Student: The target is a BRCT domain-containing protein from Rozella allomycis, possibly just one domain of it: MARTAKFLVALCRGIPILNRKWLEDSAVMNSFQPYDSYYLKDSAAEKKYGFKLRESLKSANENLLFKNIVIYITEGVKPDANTLRTIIQAAGGRIVTELDANINSEEKLIIISCDDDQKIWHEINEMSGLPIHSAEFILTGVLRQKVEFENHILLNK

Its site spans helices and loops near the N-terminus. The starting minibinder is: MKKKEEEEEEEEEEELEELKKLLKVIKRIFKRAKKSGGPSIVVLVEDGNFVVEIEFDDDGFEIFFEFFEEV

Predicted complex (target, then binder):
């Protein structure tokens, strides 16, 4: 398993993620096979990131992970903001370009940054009163299908 | 050193050609299913950094084959 943007978007959409063998066996049988025994399995990746793919896919089919989550991303974050936006939007979240954007009472603002953007962290913290998370809030959060408000923290409030 | 690099390139080309042949068969299976009014199907098939997204809908059959970097 490779943690690619395409993989994460597919997970957020709750679509089946299958091993290549599904294609091979479908071709041999000249017919699309049921998915049941072909779901991608990678124990090393599941241990590394702390998730189970079948459970995460099930969660994604039942809920939008980032429903009511509003995300602000600083310029230096990797992967780039366009890549993160596709993942965030697939999970039902929205991105704002300014910290003072209108946020309704049901929404929560999450700030994503990186060490390269450290110079603006204190201004962001003073303006928002919120912690600053790494991009792993999105990337590992999608794998786990969990909004981890107290993890992946670069700066506490 | 060059010989090892050439062997790795040959292996990658053989794997890519084998995948292309497989996808031609899959495309043929889909065209048959579309004629029979088969349901829409969307799946991701992962093989390392190669990702194949297959969409079957009323308008057609699309295979997205892309090489992606990890994030």
């Amino acid at each position: 398993m490779a943690r690619t943007a395409k993989f994460l978007v597919a997970l957020c959409r709750g679509i089946p993620i299958l091993n290549r063998k599904w294609l091979e066996d479908s071709a041999v049988m000249n017919s699309f096979q049921p998915y049941d025994s072909y779901y991608l399995k990678d124990s090393a990746a599941e241990k590394k990131y702390g998730f189970k793919l079948r459970e995460s896919l099930k969660s994604a089919n039942e809920n939008l992970l980032f429903k009511n989550i509003v995300i602000y991303i600083t310029e230096g974050v990797k992967p780039d903001a366009n890549t993160l936006r596709t993942i965030i939007q697939a999970a039902g979240g929205r991105i704002v370009t300014e910290l003072d954007a209108n946020i309704n009472s049901e929404e929560k603002l999450i700030i994503i940054s990186c060490d390269d953007d450290q110079k603006i962290w204190h201004e962001i913290n003073e303006m928002s009163g919120l912690p600053i998370h790494s991009a792993e809030f999105i990337l590992t959060g999608v794998l786990r299908q969990k909004v981890e408000f107290e993890n992946h923290i670069l700066l506490n409030k | 050193m060059k010989k090892k690099e050439e062997e790795e390139e040959e292996e990658e080309e053989e794997e890519l050609e084998e995948l292309k042949k497989l996808l031609k068969v899959i495309k043929r299976i889909f065209k048959r299913a579309k004629k029979s009014g088969g349901p829409s199907i969307v799946v991701l098939v992962e093989d390392g950094n190669f990702v194949v997204e297959i969409e079957f809908d009323d308008d057609g059959f699309e295979i997205f084959f892309e090489f992606f970097e990890e994030v």

How do they meet?

Tutor: The binder's first strand pairs with the backbone of target Pro16 and Leu18, while its helix lies against target Leu23, Ala27 and Phe32. Every structure and outcome we discuss is computed, not measured.

Student: Each mutant is compared with the best design so far, the template. In the binder, helix residue Phe30 touches target Phe32, and first-strand Val45 touches target Arg20, Trp22 and Leu23. Does F30W with V45R favour or disfavour binding?

Tutor: It is predicted to disfavour binding, and no reliable pose emerges. Arginine may fit poorly in a largely nonpolar patch beside positive target Arg20, though either substitution could be responsible.

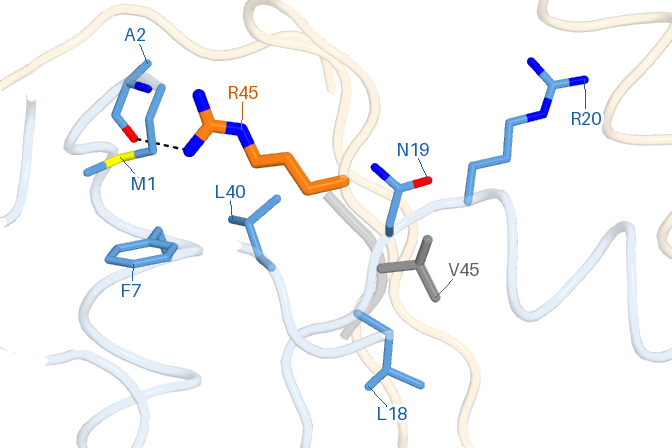
V45R is shown near target Leu18, Asn19 and Arg20, with the old side chain gray, the new one orange and target residues blue. These views use one predicted model apiece and draw its polar contacts as dashes; a bond that most other predictions lack is treated as absent in the text.

Student: Binder Val42 touches target Ile15, Glu46 meets target Met1, Ala2, Leu18 and Leu40, Asn49 grazes target Ala2, and Glu53 forms a salt bridge with target Lys6. With V42A, E46T, N49Y and E53D, does the binder hold on differently?

Tutor: Yes, it is predicted to lose hold, and its placement becomes uncertain. Shortening three contacting side chains may cost both packing and reach.

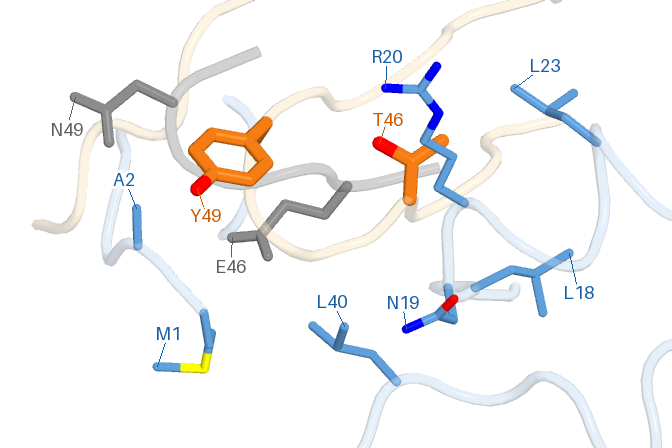
E46T and N49Y are overlaid on the template's pose near target Met1, Ala2, Leu18 and Leu40.

Student: Binder loop residue Glu70 rests against target Ala2 and Arg3, hydrogen bonding to the latter's backbone. Does E70T hurt or help?

Tutor: Neither, in the prediction. Threonine only brushes target Ala2, Arg3 and Thr4, suggesting the glutamate's contacts are dispensable.

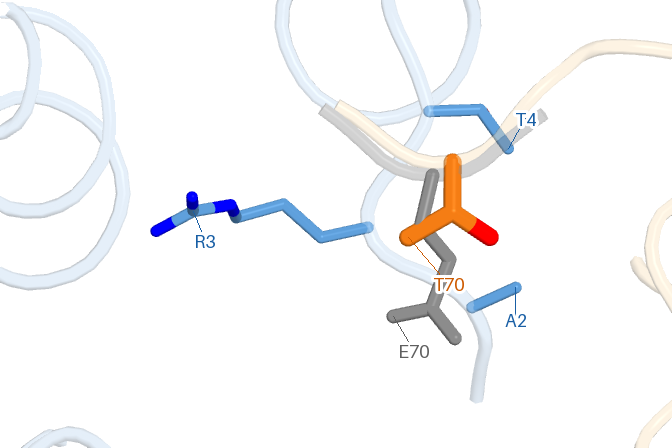
E70T is shown beside target Ala2, Arg3 and Thr4.

Student: Binder Leu23 grazes the target's own Leu23, and binder Val45 meets target Arg20, Trp22 and Leu23. Does L23V with V45A outperform the template?

Tutor: No, predicted performance is on par. Binder Val23 has no lasting contact, and Ala45 pairs with target Leu18's backbone. The pose shifts, losing some strand packing, but new helix contacts with target Arg20 and Leu23 may compensate.

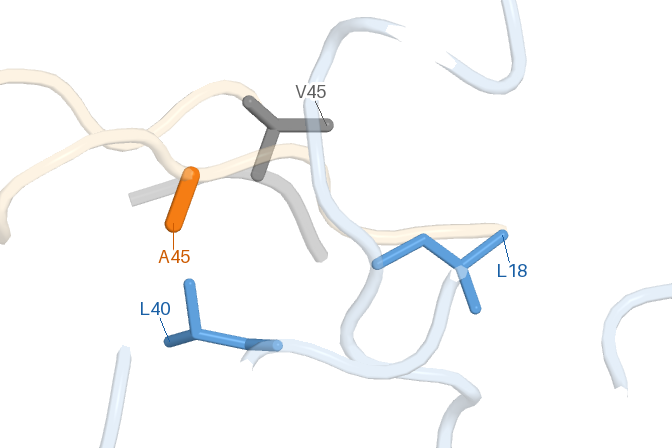
V45A is shown near target Leu18 and Leu40, with the old binder overlaid on the new pose.

Student: Binder Leu44 nestles among target Lys6, Phe7, Ala10 and Ile17. Binder Asp47 and Glu53 pair with target Arg20 and Lys6 respectively, and binder Phe56 touches target Phe32. Do L44R, D47E, E53L and F56Y damage the interface?

Tutor: Yes, binding is expected to suffer, with no dependable pose. Putting a charge in leucine's mostly hydrophobic niche is one plausible cause among four substitutions.

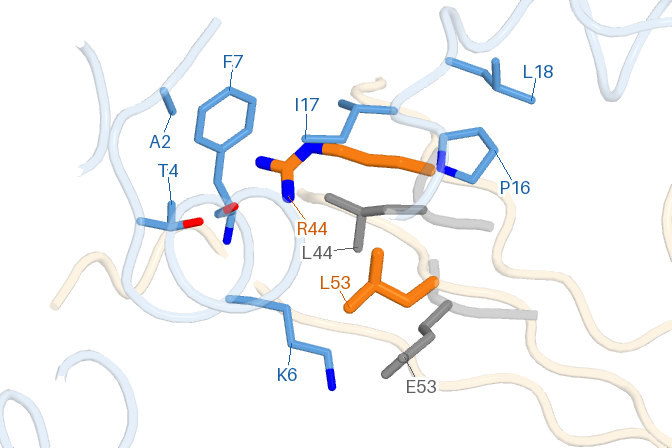
L44R and E53L are overlaid on the template's pose near target Lys6, Phe7 and Ile17.

Student: Binder helix residue Glu7 has no stable contact with the target. True or false: with E7K, the binder no longer binds as well?

Tutor: False; it is predicted to bind better, and this mutant becomes the template. Lysine makes no stable contact either, so the contacts don't explain the gain.

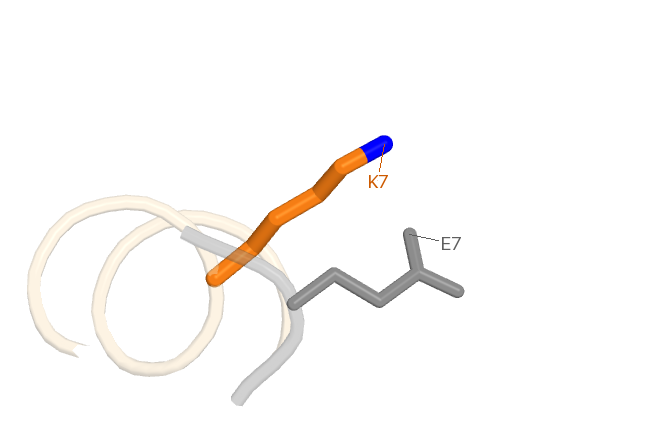
E7K is shown with no target residue close enough to draw.

Student: In this template, binder helix residue Ile26 only grazes target Leu23. Does I26M favour or disfavour binding?

Tutor: It is predicted to do neither, so isoleucine stays. Methionine reaches target Trp22, Leu23, Ser26 and Phe32, but the cost of ordering its flexible chain may offset that packing.

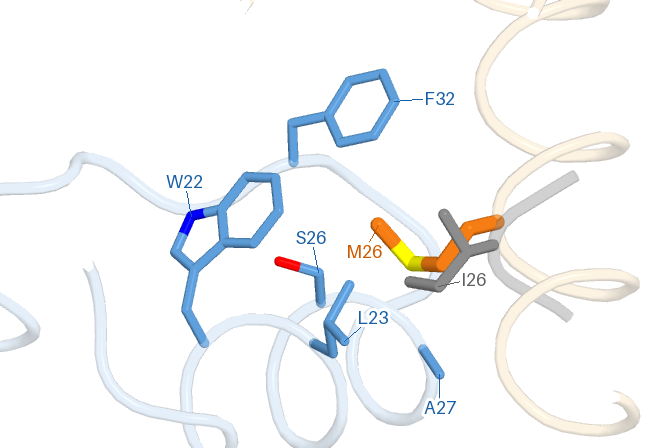
I26M is shown among target Trp22, Leu23, Ser26, Ala27 and Phe32.

Student: Neither Glu15 nor Phe30 on the template's helix touches the target consistently. With E15Y and F30Y, does the binder hold on differently?

Tutor: Yes, its modelled hold weakens. Binder Tyr15 finds no partner, and Tyr30 just brushes target Phe32. The pose shifts and the first strand loses packing against target Ile15, Leu18 and Tyr35, which may explain the decline.

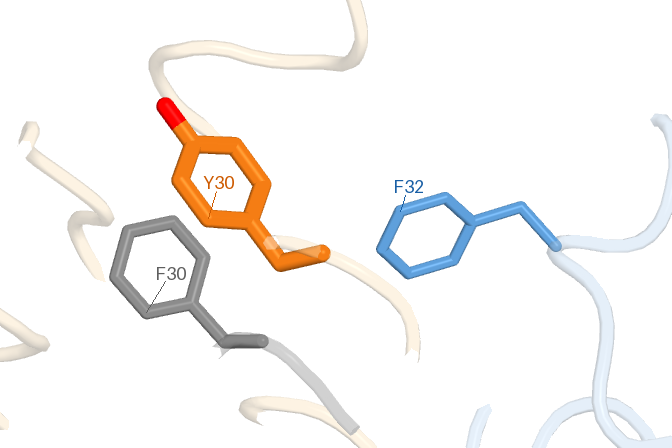
F30Y is shown beside target Phe32.

Student: Binder Glu18 grazes target Arg20, Ile29 lies against target Ala27 and Phe32, Phe30 has no regular partner, and Val42 touches target Ile15. Do E18Y, I29D, F30W and V42M hurt or help?

Tutor: They hurt predicted binding. Binder Tyr18 reaches target Glu24 and Met42 meets target Lys6, Ala10 and Ile15, but binder Asp29 and Trp30 engage nothing consistently. Trading the hydrophobic isoleucine for a charge may outweigh the additions.

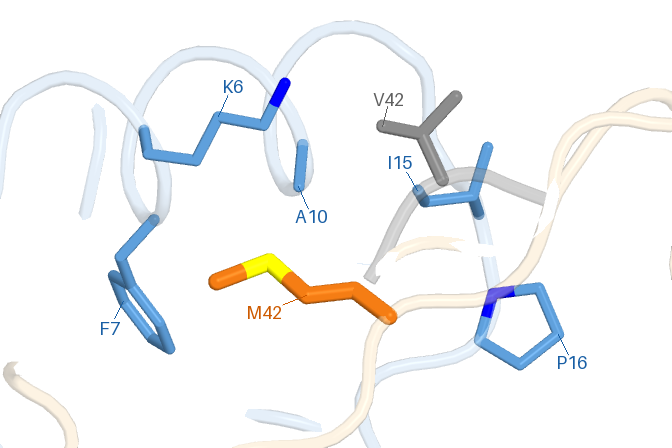
V42M is shown near target Lys6, Ala10 and Ile15, with the old binder overlaid on the new pose.

Student: Binder Ile26 grazes target Leu23, Val42 touches target Ile15, third-strand Phe64 has no regular partner, and Glu70 meets target Ala2 and Arg3. Does the mutant with I26L, V42K, F64D and E70D outperform the template?

Tutor: Yes, it is predicted to, and it becomes the template. Binder Leu26 settles against target Trp22, Leu23, Ala27 and Phe32. Binder Lys42 still touches target Ile15, despite positive target Arg13 nearby. Binder Asp64 grazes target Lys6, while binder Asp70 disengages and Glu53 loses its salt bridge. Leucine may fill the patch with less flexibility than methionine, but its contribution isn't isolated.

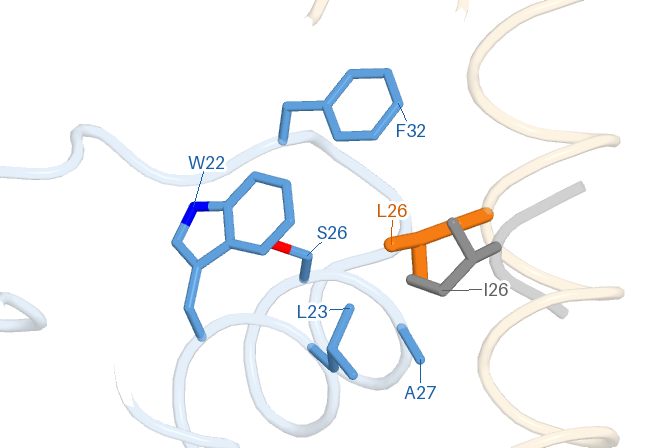
I26L is shown among target Trp22, Leu23, Ser26, Ala27 and Phe32.

Student: On the binder's second strand, Glu53 now only brushes target Lys6 and Ile15, while binder loop residue Phe68 touches target Ala2. Do E53L and F68I damage the interface?

Tutor: No, binding is expected to benefit, and both join the template. Binder Leu53 rests on target Ile15, and Ile68 keeps target Ala2. Binder Phe50 and Val51 gain target Arg20 and Thr4 respectively, and binder Glu66 forms a salt bridge with target Lys6. Leucine plausibly suits its nonpolar neighbour, so the earlier setback involving E53L may reflect its companion substitutions.

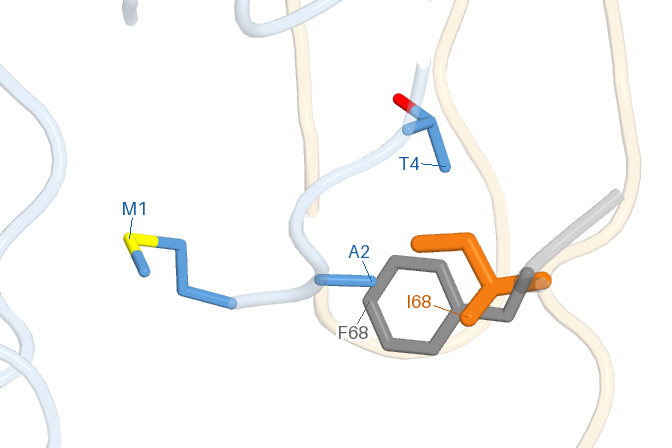
F68I is shown beside target Met1, Ala2 and Thr4.

Student: Binder loop residue Glu69 makes no lasting target contact. True or false: with E69D, the binder no longer binds as well?

Tutor: False; predicted binding is about the same, and the template stays. Aspartate also lacks a partner and keeps the charge, which probably explains the indifference.

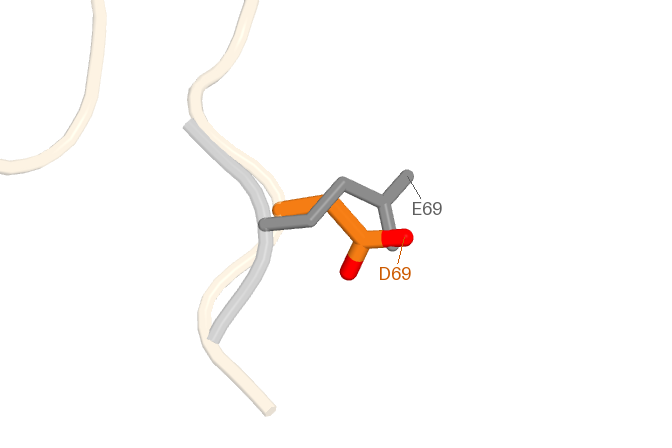
E69D is shown with no target residue within drawing range.

Student: Binder helix residue Lys31 has no regular target partner, and first-strand Ile41 touches target Phe32. Does K31E with I41L favour or disfavour binding?

Tutor: It disfavours binding in the prediction. Binder Glu31 remains unengaged, while Leu41 touches both target Trp22 and Phe32. These contacts don't account for the decline.

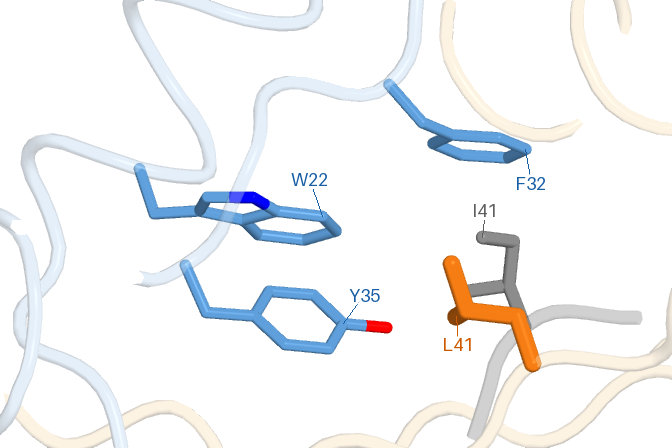
I41L is shown near target Trp22, Phe32 and Tyr35.

Student: Binder Val25, Ile41 and Lys42 touch target Ala27, Phe32 and Ile15 respectively, and binder Asp47 forms a salt bridge with target Arg20. With V25S, I41L, K42R and D47T, does the hold change?

Tutor: Yes, it is predicted to loosen. Binder Ser25 keeps target Ala27, Leu41 adds target Trp22, and Arg42 presses against like-charged target Arg13. Binder Thr47 touches target Arg20 without a salt bridge. Repulsion and the lost charge pair may both contribute.

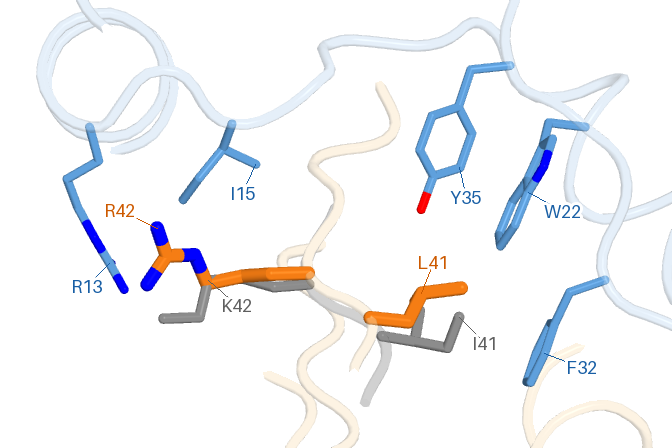
K42R and I41L are shown near target Arg13, Ile15, Trp22 and Phe32.

Student: Binder Glu15 grazes target Arg20, and Ile29 lies along target Asn30, Ser31 and Phe32. Binder Asp64 now forms a salt bridge with target Lys6, which binder Phe65 brushes. Do E15K, I29V, D64Y and F65H hurt or help?

Tutor: They are predicted to hurt. Binder Lys15 gains a backbone hydrogen bond with target Arg20, and Val29 keeps the same neighbours, but binder Tyr64 and His65 disengage. Losing a charge partner for target Lys6 is one possible reason.

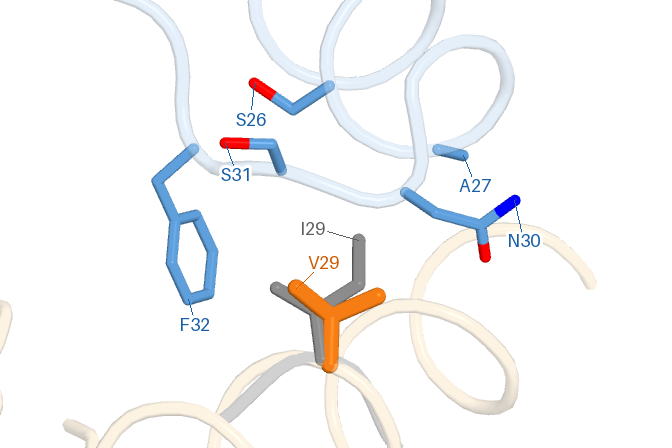
I29V is shown near target Asn30, Ser31 and Phe32.

Student: Binder loop residue Gly38 has no consistent target contact, and Ile41 touches target Phe32. Does G38P with I41L outperform the template?

Tutor: No, it is predicted to underperform by a wide margin. Binder Pro38 gains no contact, and Leu41 again adds target Trp22. Proline may strain the loop, and leucine favours strands less than isoleucine does. All three mutants containing I41L fare worse, though none tests it alone.

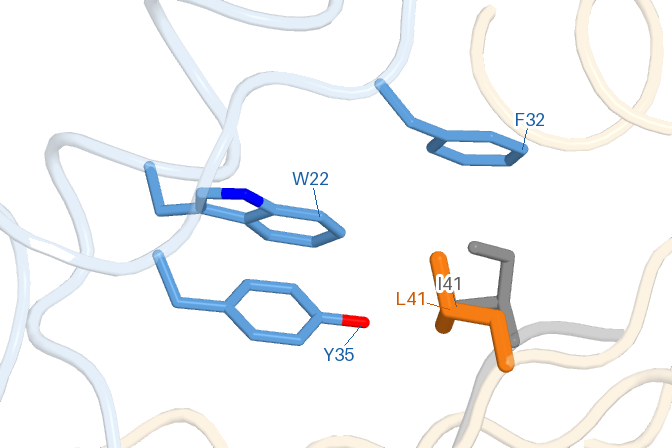
I41L is shown beside target Trp22, Phe32 and Tyr35.

Student: Binder Leu44 sits among target Lys6, Phe7, Ala10 and Ile17, and binder Glu46 hydrogen bonds to target Met1, Ala2 and Leu18. Binder Phe56 touches target Phe32, and Glu66 pairs with target Lys6. Do L44R, E46D, F56P and E66D damage the interface?

Tutor: Yes, predicted binding suffers greatly. The backbone pairing survives, and binder Asp66 keeps the salt bridge. However, binder Arg44 loses target Lys6 and Ala10, Asp46 no longer reaches target Met1 and Ala2, and Pro56 leaves target Phe32. These losses probably add up, and proline may also distort the second strand.

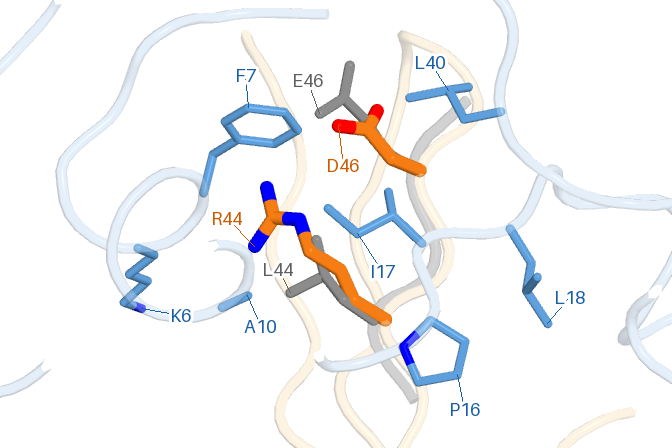
L44R and E46D are shown near target Phe7, Ile17, Leu18 and Leu40.

Student: Which design is best overall?

Tutor: The template carrying E7K, I26L, V42K, E53L, F64D, F68I and E70D. It has a confidently modelled interface and is predicted to bind far better than the start. Its sequence is: MKKKEEKEEEEEEEELEELKKLLKVLKRIFKRAKKSGGPSIKVLVEDGNFVVLIEFDDDGFEIDFEFIEDV

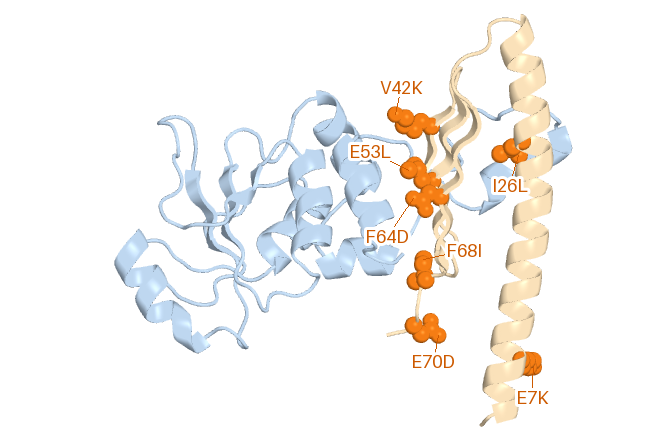
The final complex is shown with the target pale blue, the binder pale orange and side chains that differ from the start as orange spheres.

Student: What does this target want from a binder?

Tutor: The predictions favour a strand paired with the backbone of target Pro16 and Leu18. It carries hydrophobic Ile41, Val43 and Leu44, plus Glu46, long enough to reach the target's N-terminus. Nonpolar binder Leu26, Ile29 and Phe56 surround target Phe32, and binder Leu53 covers target Ile15. Acidic side chains complete the interface: binder Glu18 and Asp47 for target Arg20, and binder Asp64 and Glu66 for target Lys6. Binder Lys7 is favoured too, for unclear reasons.

The predictions argue against aspartate at binder position 29, arginine at 44 or 45, leucine at 41, proline at 38 or 56, and removing the acids at 47 or 64. Those warnings are inferences, since each comes from mutants with several substitutions.